Editing a minibinder against a grass MATH domain

A phenylalanine sits in a loop of this target, a MATH domain-containing protein from the grass subfamily Pooideae. It shares its site with a tyrosine, several aliphatic residues and a pair of lysines.

Target sequence: MSNSRASSHGASGGVAVTPSMSASAIVAKGATGSHVLKIDGYSRMKGLYIGKFITSRSFQVGGHRWCLRYYPNSRDFVRYAGWISIVLCLDPSEVGEVTAEYKISLLDKKGRPVPRFVRESKTLTFSGKQEPHITDSYHLITKAELGSLPYLKDDAFSVRCDITVVMGIVTEDLVVPAVERGIKKKTF

The starting design, a 90-residue minibinder: MSKREFPAFLRKFVKDLRAYFTDVAGEPELEALSPTSFHLTITVPREHKREQRRSFKLIVREIRRRLPPGITFTAEFKVIDDDDEEEEEE

Structure prediction before any mutation:
Amino acid sequence: MSNSRASSHGASGGVAVTPSMSASAIVAKGATGSHVLKIDGYSRMKGLYIGKFITSRSFQVGGHRWCLRYYPNSRDFVRYAGWISIVLCLDPSEVGEVTAEYKISLLDKKGRPVPRFVRESKTLTFSGKQEPHITDSYHLITKAELGSLPYLKDDAFSVRCDITVVMGIVTEDLVVPAVERGIKKKTF
Amino acid sequence: MSKREFPAFLRKFVKDLRAYFTDVAGEPELEALSPTSFHLTITVPREHKREQRRSFKLIVREIRRRLPPGITFTAEFKVIDDDDEEEEEE
């Protein structure tokens, strides 16, 4: 007799079968972080050769190491002669690919983004072994504008990079809500 | 030489390059040798020679990449010569 009714209580009392309850989540995870880069000594760098860059120290967002490249003179001189570029890179020590989007902002003297000088990327794939592709989101401000506006102080200016790392879709077990206290507690 | 128009992209490039080279006291000059032949000279001060030769190589490569067929383009990198008082070492 397979699959007979097992819930019969005819002779023995006191045994109740409480339905078990469990919960889980499918979670689209993202991690955000910010980094401020100060360029100190602007006038000593502004004449560096076209395409020269200086790399920031590494910083962590979303479990990955990143750095910023500062180009005093954009390597895309065909379209962006005289532009300062800031490029987000995955640290060369990173293995594999990372998907993220980011925003580069020029900061005023109070450390606040200047609305005219905010560049947002679309979602991009990064690798520690690839050269960054030049996009419009890398070209922050011209040297002419920077020199004529009040964002240089003591031959220095600052930028902020805001990164959102796409962590993917994961599954997680959830704790069963307390309203279901009739559910058995397994003790191991 | 007549006042003929350069190809529009060459005039734009040289104008933009003048803005860059101001920062290093350099001077780009574009010359039309014929209706289809152009010469770029980039002159920089001695203290910028080593670094700016790198800019020059990139500039020439990118211009040549964009030239239409049938256009001849040559380029020259120069260093500003000071009027010499001869320096004699003793």
């Amino acid at each position: 007799m397979s699959n007979s009714r097992a819930s019969s209580h005819g002779a023995s009392g006191g045994v109740a079968v409480t339905p078990s309850m469990s919960a889980s989540a499918i979670v689209a995870k993202g991690a955000t972080g910010s980094h401020v880069l100060k360029i100190d000594g602007y006038s000593r760098m502004k004449g560096l050769y076209i395409g020269k860059f200086i790399t920031s120290r590494s910083f962590q967002v979303g479990g990955h190491r990143w750095c910023l490249r500062y180009y005093p003179n954009s390597r895309d001189f065909v379209r962006y002669a005289g532009w300062i570029s800031i490029v987000l890179c995955l640290d060369p020590s990173e293995v594999g690919e990372v998907t993220a989007e980011y925003k580069i902002s020029l900061l005023d003297k109070k450390g606040r983004p200047v609305p005219r000088f905010v560049r947002e990327s679309k979602t991009l794939t990064f690798s520690g072994k690839q050269e960054p592709h030049i996009t419009d989101s890398y070209h922050l401000i011209t040297k002419a504008e920077l020199g004529s506006l009040p964002y240089l102080k003591d031959d220095a200016f600052s930028v902020r990079c805001d990164i959102t790392v796409v962590m993917g879709i994961v599954t997680e077990d959830l704790v069963v809500p307390a309203v279901e206290r009739g559910i058995k507690k397994k003790t191991f | 030489m007549s006042k003929r128009e350069f190809p529009a992209f060459l005039r734009k490039f040289v104008k933009d390059l003048r803005a860059y080279f101001t920062d290093v006291a350099g001077e780009p000059e574009l010359e039309a040798l014929s209706p289809t032949s152009f010469h770029l000279t980039i002159t920089v001060p001695r203290e910028h020679k080593r670094e700016q030769r790198r800019s020059f190589k990139l500039i020439v490569r990118e211009i040549r990449r964009r030239l239409p067929p049938g256009i001849t383009f040559t380029a020259e990198f120069k260093v500003i010569d000071d009027d010499d008082e001869e320096e004699e070492e003793e």

All structures and binding outcomes here are computed, and none has been measured. The binder meets the target with two helices: the first carries positions including 13, 20 and 23, and the second the interface positions from 51 to 66. At each step a script edits the best design so far, so edits always name binder residues.

Given Phe13Trp, Val24Ala and Glu62Arg, the variant is expected to fall far short of the starting design in binding. The original residues rest against target Val78, Gly47 and Phe77, respectively. With a larger ring, a shorter side chain and a reversed charge, the binder has no reliable placement.

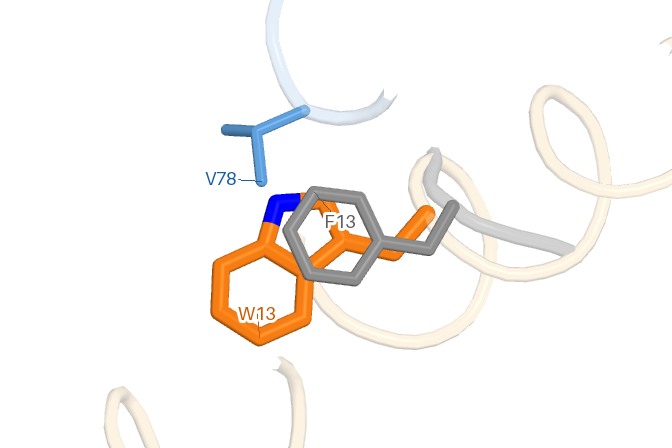
Phe13Trp near target Val78, overlaid on the earlier pose, with the old side chain gray, the new one orange and the target blue. Each close-up shows one of several predicted models, with close polar atoms joined by dashes; only those that persist from model to model count as bonds in the text.

The next step, Tyr20Arg, Asp23Asn and Arg66Leu, brings a large predicted loss in binding. Binder Tyr20 had hydrogen-bonded to the backbone of target Gly47 and Leu48, while Asp23 formed salt bridges with target Lys46 and Lys143. The new pose is uncertain, but removing an acid and adding an arginine near lysines is plausibly costly.

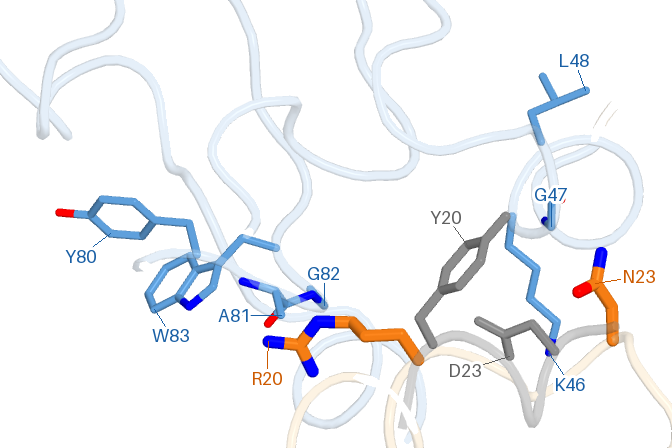
Tyr20Arg and Asp23Asn overlaid on the earlier pose, near target Lys46, Gly47 and Leu48.

The way I read the prediction, Tyr20Gln, Glu51Asn and Ser55Phe are a heavy loss for binding. No dependable complex emerges. Binder Ser55 had hydrogen-bonded to the backbone of target Ile50, where phenylalanine offers no hydroxyl and may not fit.

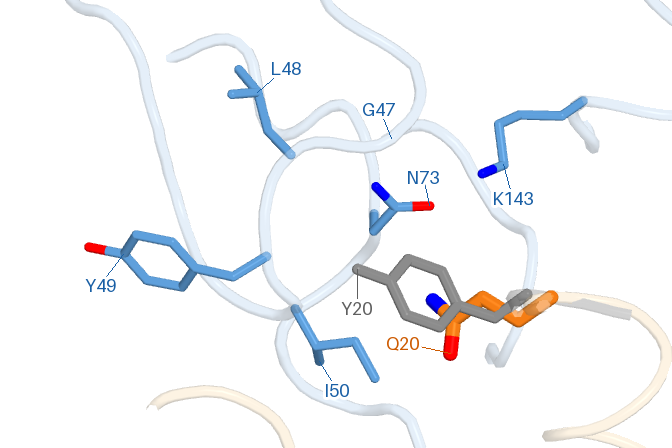
Tyr20Gln overlaid on the earlier pose, near target Leu48, Ile50 and Asn73.

With Lys3Pro, Leu58Ile and Glu90Ser, predicted binding rises sharply, and all three edits carry forward. Binder Leu58 touched target Phe77, whereas Ile58 also reaches target Tyr49 and Ile50. Isoleucine branches closer to the backbone, which may suit this hydrophobic patch. Positions 3 and 90 lie in loops without lasting target contact, so Leu58Ile is the likeliest cause, though it is not isolated.

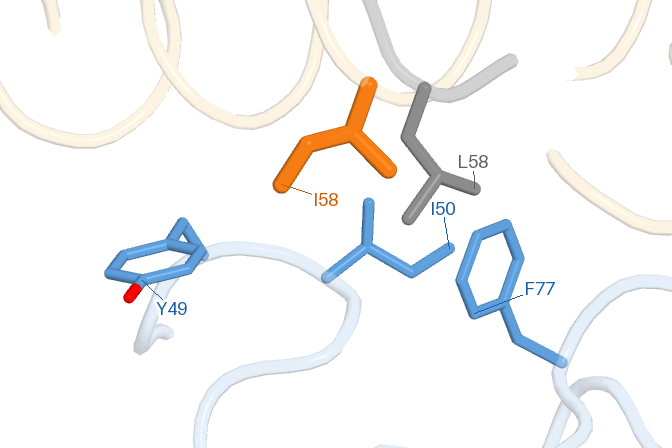
Leu58Ile beside target Tyr49, Ile50 and Phe77.

Checked computationally, Phe13Tyr, Tyr20Leu and Glu51Gln look like a major downgrade. In the best design so far, Phe13 lies against target Phe77 and Val78, Tyr20 bonds to the target backbone at Leu48 and Ile50, and Glu51 does so at Tyr49. The variant cannot be placed reliably, leaving the cause open.

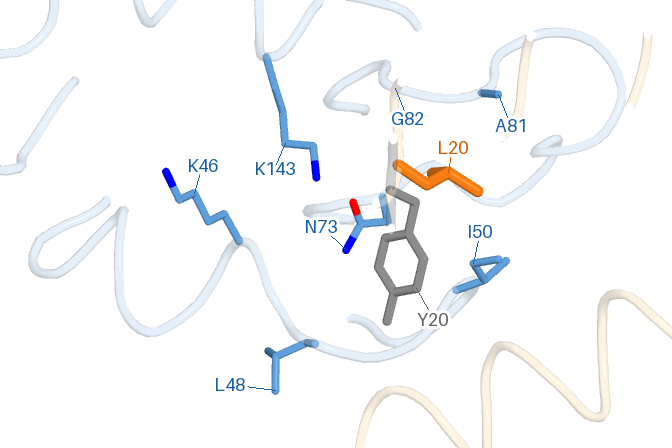
Tyr20Leu near target Leu48, Ile50 and Asn73.

The Phe13Trp, Ile58Leu and Arg66Leu variant seems, as modelled, to bind far less strongly than the best design so far. Binder Trp13 and Leu66 still touch target Val78, but position 13 loses target Phe77, and Leu58 keeps only target Ile50. Binder Phe9 also slips off the target. The hydrophobic fit appears looser, even though binder Ile59 picks up target Phe77.

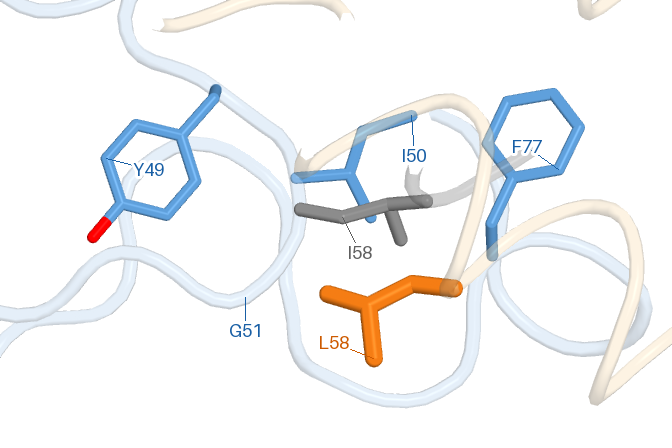
Ile58Leu beside target Tyr49, Ile50 and Phe77.

Given Phe13Glu, Tyr20Phe and Arg54Met, binding is expected to fall short of the best design so far. Binder Phe20 still lies against target Ile50 and Asn73, but the backbone bonds go with the hydroxyl. Binder Glu13 trades target Phe77 for a backbone bond to target Arg79, and binder Glu62 ends up near target Asp76, where like charges may repel.

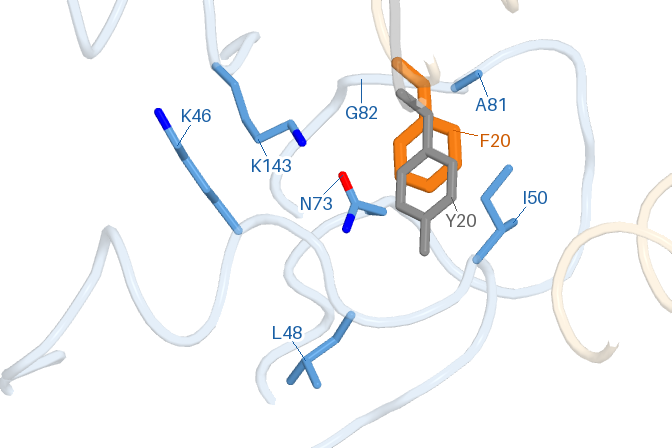
Tyr20Phe near target Leu48, Ile50 and Asn73.

For Phe13Ala, Arg54His and Glu62Lys, the computed consequence is a large loss in binding. Binder Phe13 and Glu62 both met target Phe77 and Val78. Alanine probably leaves a gap there, though no trustworthy pose is available to show it.

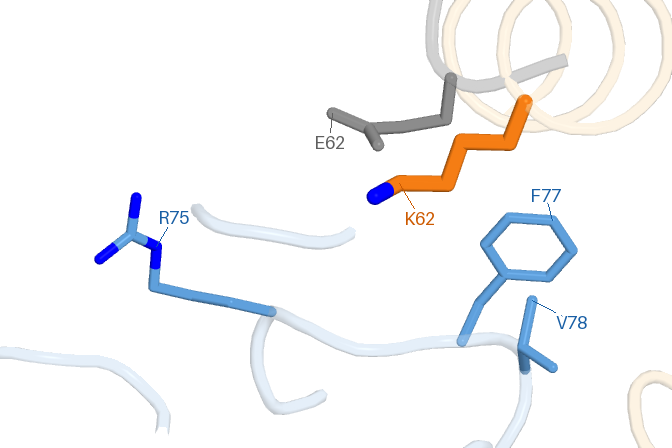
Glu62Lys near target Arg75, Phe77 and Val78.

As I see it, Asp16Gly, Tyr20Leu and Glu51Asp are a predicted loss for binding. Leu20 keeps side-chain packing but gives up the hydrogen bonds to the target backbone. Asp51, a carbon shorter than glutamate, only grazes target Gly47, Leu48 and Tyr49, suggesting that reach matters.

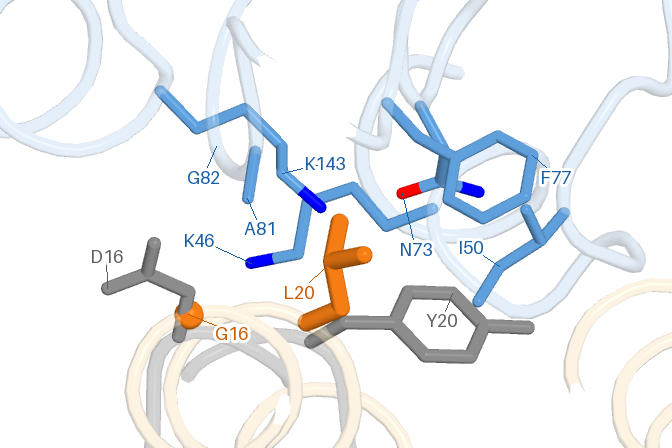
Tyr20Leu and Asp16Gly near target Ile50, Asn73 and Ala81.

With Phe9Ala, Leu17Val and Glu51Ser, modelled binding drops steeply. Ser51 bonds to the target backbone but no longer nestles against target Leu48 and Tyr49. On the first helix, Ala9 loses target Val78, Phe13 loses its packing, and Asp23 loses its salt bridge to target Lys143. New contacts from binder Lys12, Asp16 and Ile59 apparently cannot compensate.

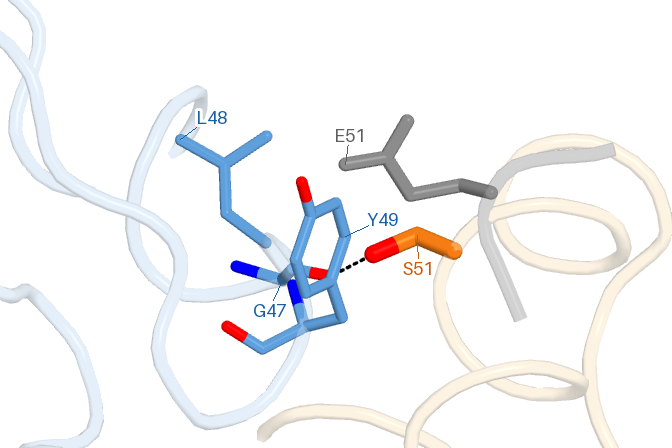
Glu51Ser beside target Gly47, Leu48 and Tyr49.

In the computed comparison, Gln52Asn, Ser55Gln and Ile58Leu look like a severe downgrade. Binder Gln52 and Ser55 had bonded to the target backbone at Gly47 and Ile50. Such bonds need precise distances, so shortening one side chain and lengthening the other could break them, although the new pose is unresolved.

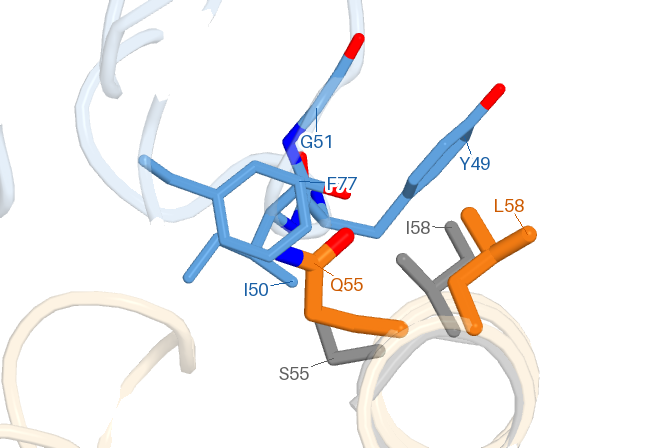
Ser55Gln and Ile58Leu overlaid on the earlier pose, near target Tyr49, Ile50 and Phe77.

The Tyr20Ser, Asp23Trp and Ser55Trp variant is predicted to bind much less strongly than the best design so far. It finds no convincing placement. The ring that covered target Ile50 is gone, as is the acid that paired with the target lysines, and the bulky tryptophans may crowd the interface.

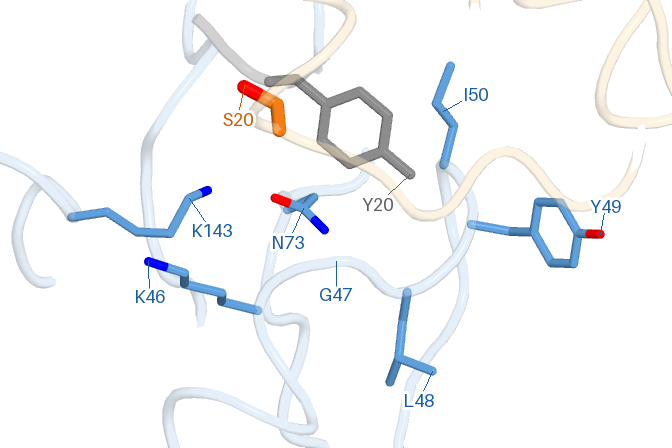
Tyr20Ser near target Leu48, Ile50 and Asn73.

Given Glu51Met, Arg54Leu and Arg66Gln, the variant is expected to trail the best design so far in binding. Met51 and Leu54 both maintain packing against target Tyr49, but position 51 loses its backbone hydrogen bond there, and Gln66 leaves target Val78. Either loss could contribute.

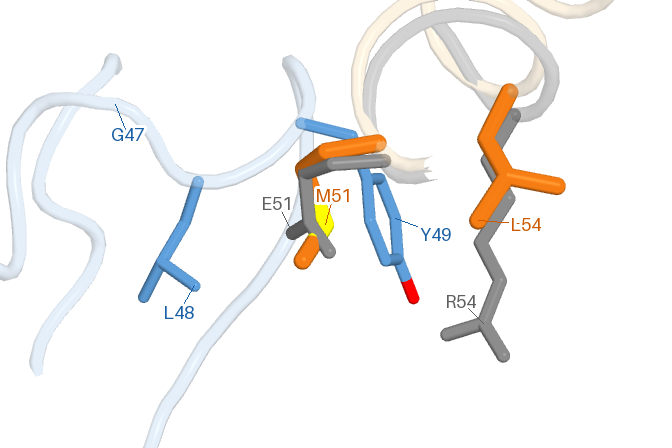
Glu51Met and Arg54Leu beside target Gly47, Leu48 and Tyr49.

The step combining Leu17Tyr, Asp23Lys and Arg54Phe brings a large predicted loss in binding. The pose is unreliable, but Lys23 would put a positive charge beside target Lys46 and Lys143, plausibly turning attraction into repulsion. The added rings may also be hard to accommodate.

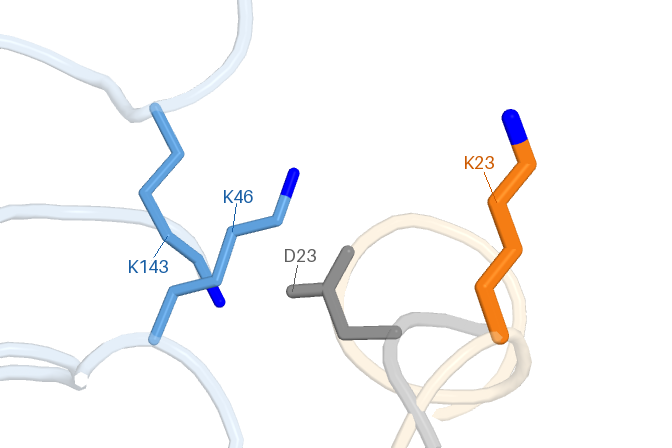
Asp23Lys overlaid on the earlier pose, near target Lys46 and Lys143.

To my eye, Asp16Gly, Ala19Val and Arg54Ile are a predicted gain for binding, and all three carry forward. Gly16 brushes target Ala81 as the aspartate did, Val19 newly grazes target Gly82, and Ile54 takes over arginine's contact with target Tyr49. Shedding charge and adding nonpolar surface may help, but these small contact changes do not clearly explain the gain.

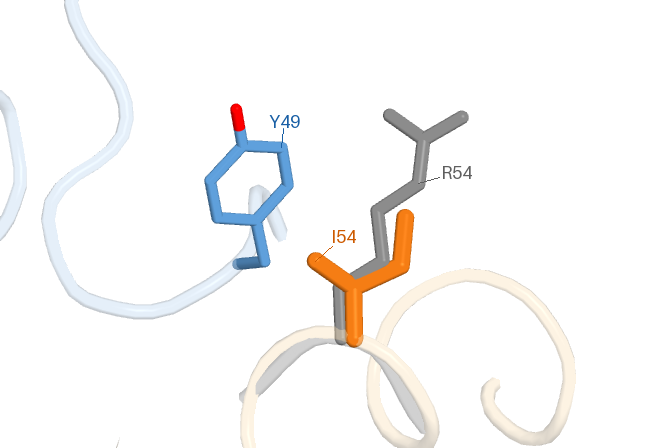
Arg54Ile beside target Tyr49.

With Thr22Ala, Ile63Val and Glu76Lys, predicted binding stays about level, and the edits are not kept. These positions, in the first helix, second helix and third strand, make no sustained target contact before or after, which probably explains the tolerance.

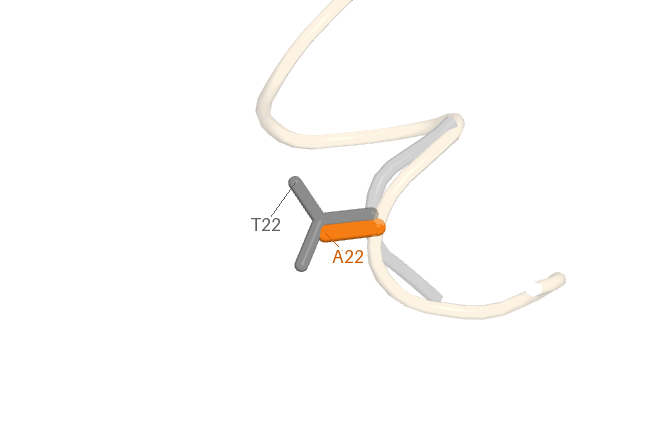
Thr22Ala, with no target residue close enough to draw.

Checked by computation, Phe13Met, Ile58Leu and Glu62Met look like a downgrade. Both methionines keep target Phe77 but lose target Val78, and Leu58 loses target Tyr49. Binder Tyr20 also gives up its bond to the backbone of target Ile50. Binder Leu17 and Ile59 now reach target Phe77, but gathering around that ring seems a poor substitute for covering the whole patch.

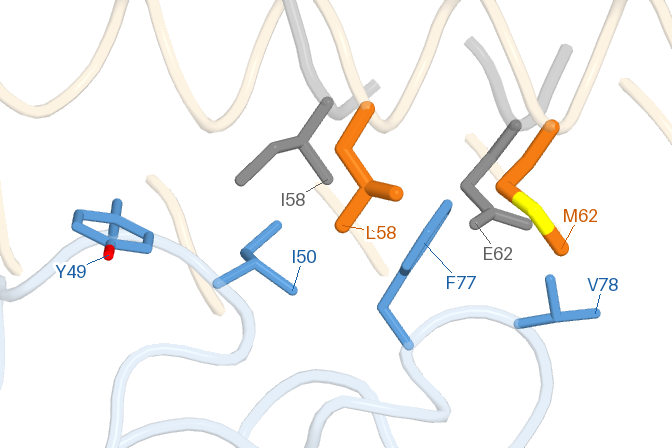
Ile58Leu and Glu62Met near target Tyr49, Ile50, Phe77 and Val78.

The best design overall carries Lys3Pro, Asp16Gly, Ala19Val, Arg54Ile, Leu58Ile and Glu90Ser. It is predicted to bind far better than the start, with a confidently modelled interface.

Final sequence: MSPREFPAFLRKFVKGLRVYFTDVAGEPELEALSPTSFHLTITVPREHKREQRISFKIIVREIRRRLPPGITFTAEFKVIDDDDEEEEES

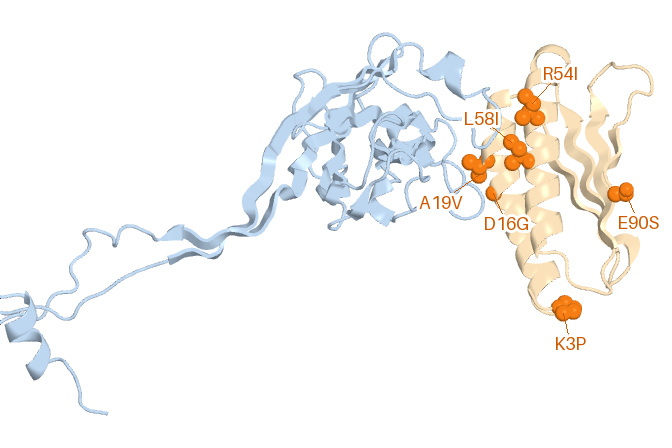
The final complex, with the target pale blue, the binder pale orange and side chains that differ from the start as orange spheres.

The predictions favor broad hydrophobic coverage of the target's loops. Binder Ile58 spans target Tyr49, Ile50 and Phe77, flanked by binder Ile54 and Ile59. Phenylalanines at binder positions 9 and 13, together with Glu62, cover the patch at target Phe77 and Val78.

They also favor polar side chains of the right reach. Binder Tyr20, Glu51, Gln52 and Ser55 hydrogen-bond to the target backbone from Gly47 to Ile50, and an acid at position 23 pairs with target Lys46 and Lys143. Because the edits came in groups, each preference is an inference. Still, the predictions argue against removing the hydroxyl at 20 or the negative charge at 23, shortening 51, enlarging 55, replacing either phenylalanine, or returning 58 to leucine.